# Reshaping a minibinder against an Alteromonas GGDEF protein

Our target is a GGDEF domain-containing protein from Alteromonas.

Target sequence: MVLEMSLLSISLAFNYKQVQQARLSAERDARLDPLTSLYNRRAFEDLVYPIWELGKRSNKHMSVLLIDLDWLKRINDKFGHDMGDKVLQNVAKEIKGQVRGSDITFRWGGEEFLVFLPNTRANYAKQIAENLRLHLFSHDINKLVRVTVSIGVSGSYPGEDDLNVLIKEADQALYLAKAQGRNKVVLWNERKE

Starting binder: MKSLSERIDELLDELLETAIKYAKEYLESGSSSPEAKELLREIIELANLIVETAEEGDVSEEELEELEAIRADAQSLGARFRERERRRQ

Backbone model:
């Protein structure tokens, strides 16, 4: 009896642990983009809102880059979707290489990326964005394809702006970057910095 | 020589950076991860140090109340992540 109950308890503990590991793995996969291994858009709300609240109360500047690949459809049409996927993977890698460990990069859409820049003023965020744009502009992917990006930049003053406003302003800046000829960084202007 | 205000600002920078590391570790490995638990302990230690540093200096009562609120937010950070996780389910 005691030995049988002990073995059953051990078996139930192992089964519980296996179920918990599978659940945690599925939750991680639900938060990651399988092509780029970046966090997906759904993970943004889980990661960023608690950090945003702490940073806002701590009187810290927060910034956002919204990045869109220029002419990705043309690359897909000319070289096939496998090349377009490689372009997305390479851009994701280059973004991660240009930002700090505290910065968080997301695959925001099919050809869009978002970078959350905690404790970063808008002018500094624009500088990061320009460095990334120039880096991509000056390098060919697989020695065959060069891609450019358009980037919208927004920043908040400490304690004032809603995170959704910050994203909306970055999206408006990105729209302007595309309208102004692409391969361009636009900082959403005025009371920022 | 750093001013009290500069020392507190630097500690708040470190608190935010550590909280970001915690958020990433929590989402990747869950609340039971040894790394996540250690990061949360560091967050709590940093928050306490901030308030202690302010209490030993010449900060106003209003500023001390704000720093104590920041400490409370930091202390509840783990619960906030667990609560957001529950809401998704």
């Amino acid at each position: 009896m005691v030995l049988e109950m002990s073995l059953l308890s051990i078996s139930l503990a192992f089964n519980y642990k296996q179920v918990q590991q599978a659940r945690l793995s599925a939750e991680r996969d639900a938060r990651l983009d399988p092509l780029t291994s970046l966090y997906n858009r759904r993970a943004f709300e889980d990661l960023v809102y608690p950090i945003w609240e702490l940073g806002k109360r701590s009187n810290k500047h927060m910034s956002v880059l919204l990045i869109d690949l220029d002419w990705l459809k043309r690359i897909n049409d000319k070289f096939g979707h496998d090349m377009g996927d490689k372009v997305l993977q390479n851009v994701a890698k280059e973004i991660k290489g240009q930002v700090r460990g505290s910065d968080i990069t997301f695959r925001w859409g099919g050809e869009e990326f978002l970078v959350f820049l905690p404790n970063t003023r808008a002018n500094y965020a624009k500088q990061i964005a320009e460095n990334l744009r120039l880096h991509l502009f000056s390098h060919d992917i697989n020695k065959l394809v060069r891609v450019t990006v358009s980037i919208g930049v927004s920043g908040s003053y400490p304690g004032e702006d809603d995170l959704n406003v910050l994203i909306k302003e970055a999206d408006q800046a990105l729209y302007l970057a595309k309208a102004q000829g692409r391969n361009k960084v636009v900082l959403w202007n005025e009371r920022k910095e | 020589m750093k001013s009290l205000s500069e020392r507190i600002d630097e500690l708040l920078d470190e608190l935010l950076e550590t909280a970001i590391k915690y958020a990433k570790e929590y989402l990747e490995s869950g609340s039971s991860s040894p790394e996540a638990k250690e990061l949360l302990r560091e967050i709590i230690e940093l928050a306490n140090l901030i308030v202690e540093t302010a209490e030993e200096g010449d900060v106003s009562e209003e500023e001390l109340e704000e720093l104590e609120a920041i400490r409370a937010d930091a202390q509840s950070l783990g619960a906030r992540f667990r609560e957001r996780e529950r809401r998704r389910q």

Every structure and binding outcome here is a computed prediction, and none has been measured.

## Round 1: Asp9Glu and Ala23Asp

After Asp9Glu and Ala23Asp, the binder is predicted to lose affinity relative to the running best, our starting design. In the binder's first helix, Asp9 forms a salt bridge with target Lys60, and Ala23 rests against target Ile51. The variant cannot be placed reliably. A charge beside isoleucine may be costly, but we cannot separate the two replacements.

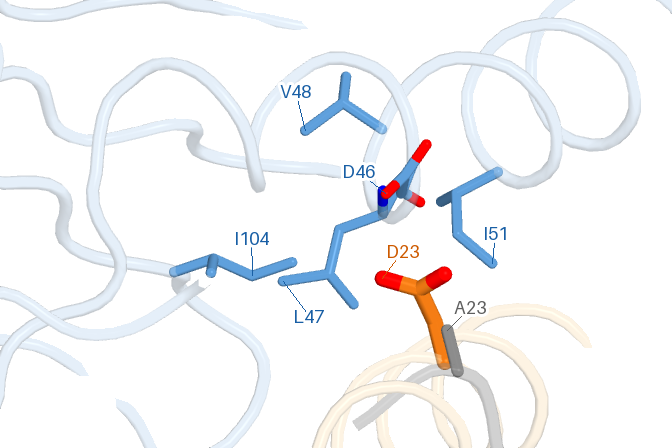
Ala23Asp laid onto the earlier pose near target Leu47 and Ile51, with the old side chain gray, the new orange and target residues blue. Throughout, dashed lines are the polar contacts of just the one model drawn; a bond that most other predictions lack is treated as absent in the text.

## Round 2: Lys24Leu

With Lys24Leu, the modelled binder appears to bind less tightly. Its Lys24 hydrogen-bonds to the target backbone at Gly101 and Asp103 and leans on Ile104. Leucine's side chain cannot donate those bonds, a likely explanation, although its placement is uncertain.

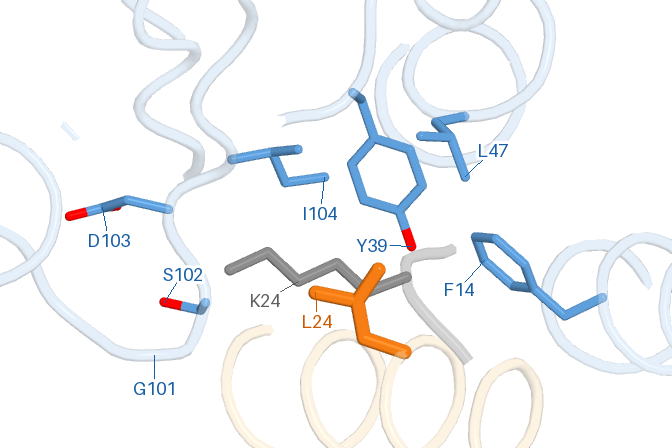
Lys24Leu near target Gly101, Asp103 and Ile104.

## Round 3: Asp13His and Arg88His

For Asp13His with Arg88His, the computed verdict is destabilizing for binding. Binder Asp13 pairs with target Lys60 and hydrogen-bonds to Asn119, while binder Arg88, in helix 3, pairs with target Asp46. No dependable arrangement emerges, but mostly uncharged histidines would probably weaken both salt bridges.

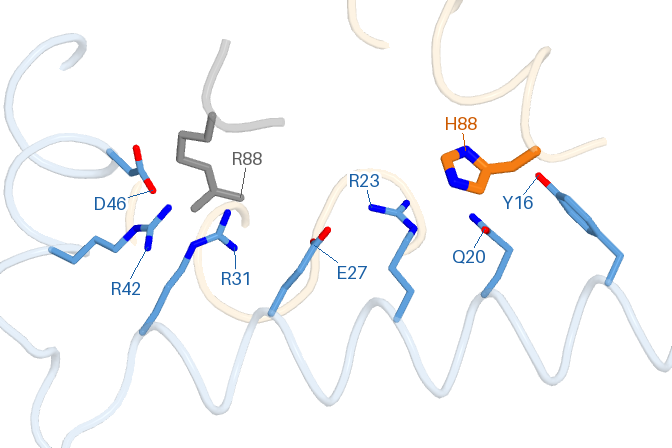
Arg88His laid onto the earlier pose near target Arg31, Arg42 and Asp46.

## Round 4: Glu28Pro and Ala69Val

Next come Glu28Pro and Ala69Val, and predicted affinity worsens. Binder Glu28 hydrogen-bonds to target Tyr39, and binder Ala69 sits against target Arg57. The new contacts are unclear, though proline may both remove that bond and distort helix 1.

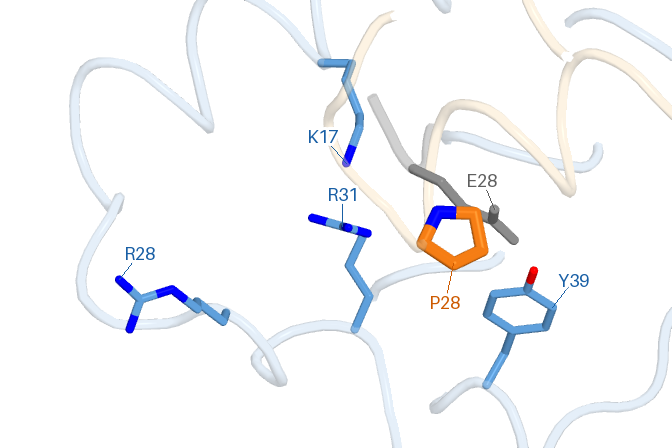
Glu28Pro near target Arg28, Arg31 and Tyr39.

## Round 5: Leu12Lys

Leu12Lys is predicted to be strongly affinity-enhancing. In binder helix 1, leucine meets target Ser58, whereas lysine lies against both Ser58 and Lys60. Two lysines may seem odd neighbours, but a long, flexible chain can plausibly pack while holding its charge toward water. This becomes the running best.

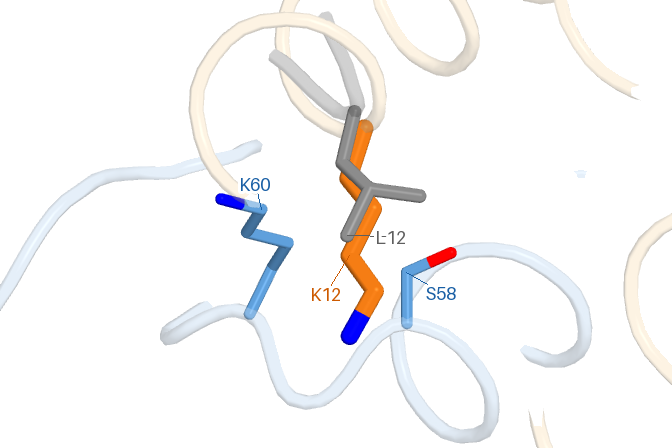
Leu12Lys beside target Ser58 and Lys60.

## Round 6: Asp13His, Ala19Ile and Lys24Phe

Once Asp13His, Ala19Ile and Lys24Phe are introduced, binding is expected to fall far below the running best. Binder Ala19 only grazes target Ile51 and Leu54, and we cannot tell where the variant settles. Losing binder Asp13's salt bridge to target Lys60 and binder Lys24's bond to target Gly101 may contribute.

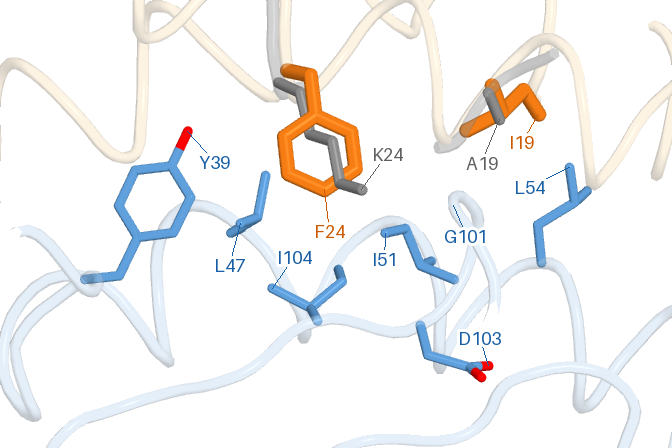
Lys24Phe and Ala19Ile near target Ile51, Leu54, Gly101 and Ile104.

## Round 7: Ile20Val, Leu27Glu and Leu77Phe

After Ile20Val, Leu27Glu and Leu77Phe, the binder shows a predicted gain in affinity. Its Val20 keeps isoleucine's target partners, Ile51, Ser102, Ile104 and Pro118. Its Glu27 turns simple packing against target Arg31 into a salt bridge and still touches Leu47. In helix 3, Phe77 settles onto target Pro50, which leucine only brushed.

Nearby, binder Leu16 gains target Pro118 and Asn119, and binder Arg84 shifts from target Pro50 to Asp46. Charge pairing and fuller packing may both help, and all three replacements carry forward.

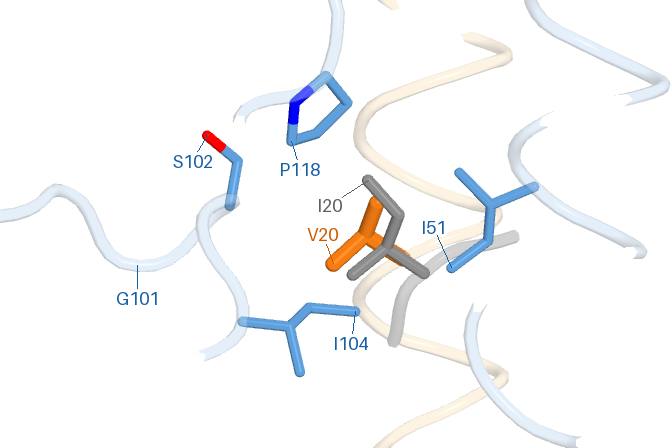
Ile20Val among target Ile51, Ser102, Ile104 and Pro118.

## Round 8: Gln75Tyr

With Gln75Tyr, the modelled binder appears to bind about as tightly. Neither side chain at this helix 3 position makes lasting contact with the target, which probably explains why. We keep glutamine.

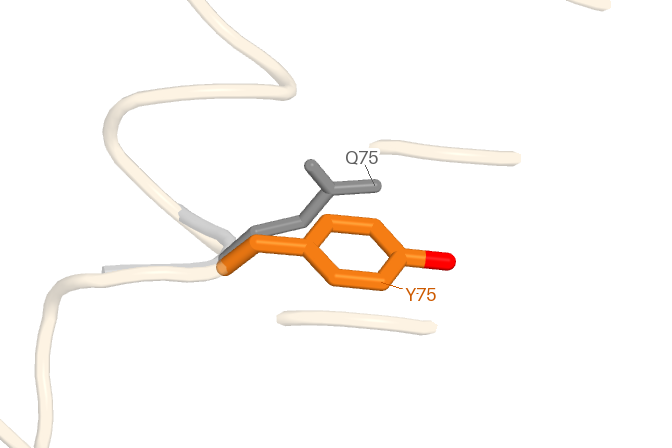
Gln75Tyr, with no target residue close enough to draw.

## Round 9: Asp9Asn, Glu27Arg and Asp73His

For Asp9Asn, Glu27Arg and Asp73His, the computed verdict is destabilizing for binding. The binder gives up salt bridges to target Lys60, Arg31 and Arg57, respectively. Its Asn9 still hydrogen-bonds to Lys60, and its His73 lies against target Glu53, Leu54 and Arg57, but its Arg27 brings positive charge beside Arg31. Together, these suggest that the target's basic residues prefer acidic partners here.

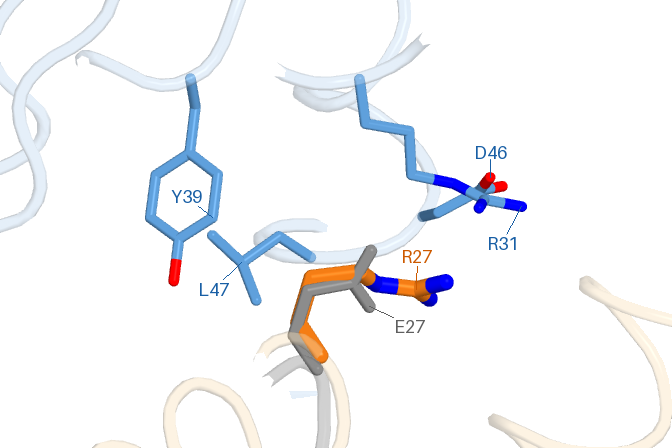
Glu27Arg near target Arg31 and Leu47.

## Round 10: Leu16Gln

Now take Leu16Gln: predicted affinity worsens sharply. Binder Leu16 nestles among target Gly55, Lys60, Pro118 and Asn119. Glutamine keeps Lys60 and Pro118 and hydrogen-bonds to the Asn119 backbone, but loses Gly55. Apparently the new bond cannot repay the cost of putting a polar group where leucine fits.

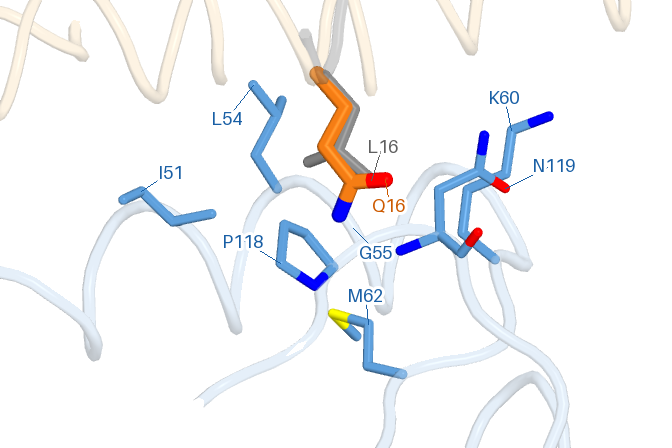
Leu16Gln among target Gly55, Lys60, Pro118 and Asn119.

## Round 11: Phe81His

Phe81His is predicted to be affinity-reducing. Both rings reach from helix 3 to target Pro50, and binder Lys24 even gains contact with target Ile104, so the contacts do not explain the loss. Perhaps the smaller, more polar ring covers proline less well.

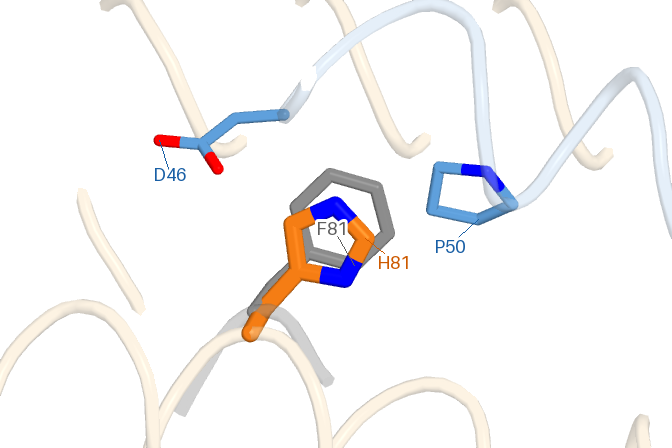
Phe81His beside target Asp46 and Pro50.

## Round 12: Ile70Val and Phe81Tyr

Once Ile70Val and Phe81Tyr are introduced, binding is expected to increase. Binder Val70 keeps target Arg57 but releases Ser58. Binder Tyr81 stays on target Pro50 and adds both packing and a backbone hydrogen bond with Leu47, while binder Phe77 gains target Leu54. Tyrosine's hydroxyl is a tempting explanation, though it is not tested alone. Both replacements join the running best.

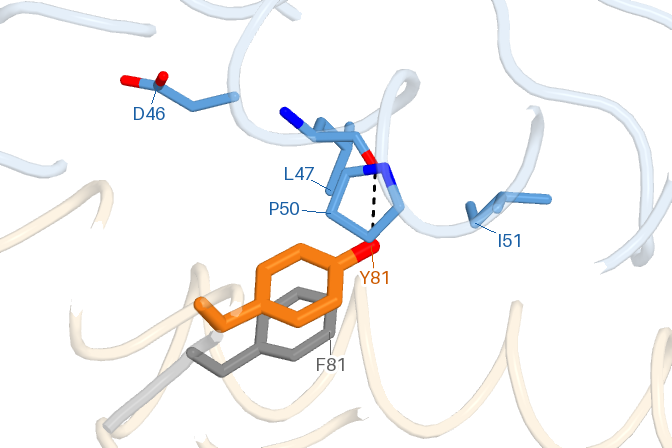
Phe81Tyr near target Leu47 and Pro50.

## Round 13: Asp9Ser, Glu28Gln and Glu66Asp

After Asp9Ser, Glu28Gln and Glu66Asp, predicted affinity is roughly level with the running best. Binder Ser9 trades the salt bridge to target Lys60 for a hydrogen bond, which may suffice, and keeps the backbone bond. Binder position 28 only skims target Arg28 either way, and position 66 loses a glancing touch on target Asn59. We adopt none of them.

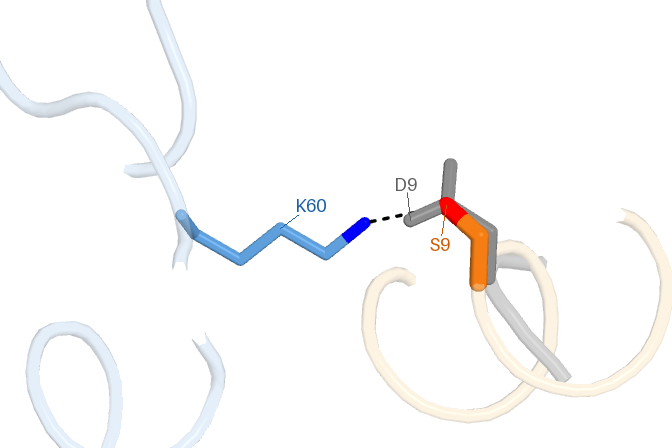
Asp9Ser beside target Lys60.

## Round 14: Val20Phe, Ala23Tyr and Glu85Asp

With Val20Phe, Ala23Tyr and Glu85Asp, the modelled binder appears to bind far less tightly. Its Phe20 retains only Ile51 of valine's target partners, while its Tyr23 spreads beyond Ile51 to target Tyr39, Leu47 and Ile104. Binder Leu16, Lys24 and Arg88 lose interactions with target Pro118, Asp103 and Asp46, respectively. The bulky rings may wedge the surfaces apart, outweighing any relief as binder Asp85 clears the like-charged target Glu27.

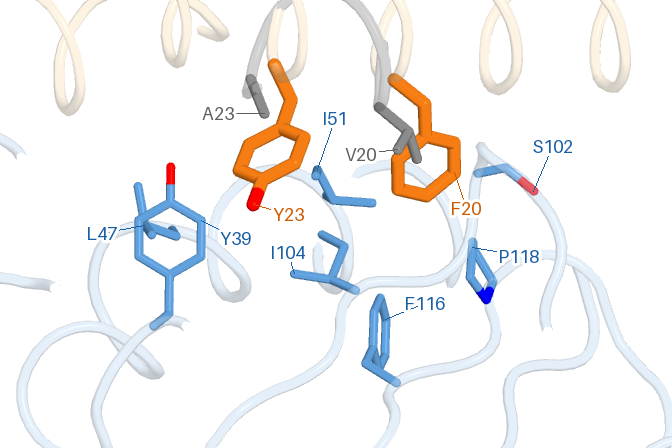
Val20Phe and Ala23Tyr near target Tyr39, Ile51, Ile104 and Pro118.

## Round 15: Lys12Leu, Leu16Asn and Arg80Glu

For Lys12Leu, Leu16Asn and Arg80Glu, the computed verdict is strongly destabilizing for binding. Binder Lys12 by now also hydrogen-bonds to the target's Ser58 backbone, binder Leu16 spans target Leu54 and Pro118, and binder Arg80 touches target Pro50. The variant has no trustworthy placement, but rounds 5 and 10 make positions 12 and 16 likely contributors.

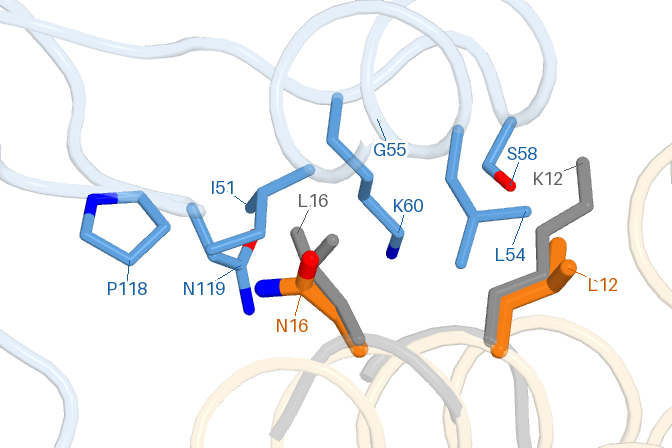
Leu16Asn and Lys12Leu laid onto the earlier pose near target Ser58, Lys60 and Pro118.

## What this target wants

The overall best comes from round 12 and is predicted to bind far better than the start, with a confidently modelled interface. It carries Leu12Lys, Ile20Val, Leu27Glu, Ile70Val, Leu77Phe and Phe81Tyr.

Final binder: MKSLSERIDELKDELLETAVKYAKEYEESGSSSPEAKELLREIIELANLIVETAEEGDVSEEELEELEAVRADAQSFGARYRERERRRQ

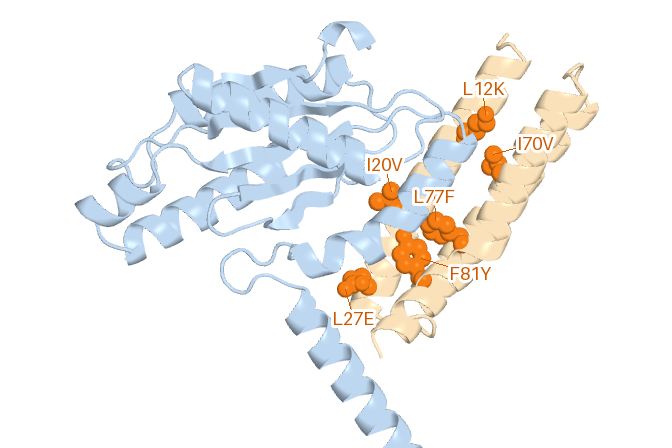
The final complex, with the target pale blue, the binder pale orange and side chains changed from the start as orange spheres.

On binder helix 1, the predictions favor lysine at 12 beside target Ser58, hydrophobic leucine at 16, and lysine at 24 to bond with the target backbone. Single replacements support each. Grouped replacements point to compact nonpolar residues at 20 and 23 against target Ile51, and acids at 13 and 27 facing target Lys60 and Arg31.

On helix 3, they favor an acid at 73 for target Arg57 and aromatic rings at 77 and 81 over target Pro50, with tyrosine at 81 reaching the backbone, though this evidence is also mostly grouped. They argue against polar amides at 16, bulky rings at 20 and 23, hydrophobic residues at 24, positive charge at 27 and histidine at 81.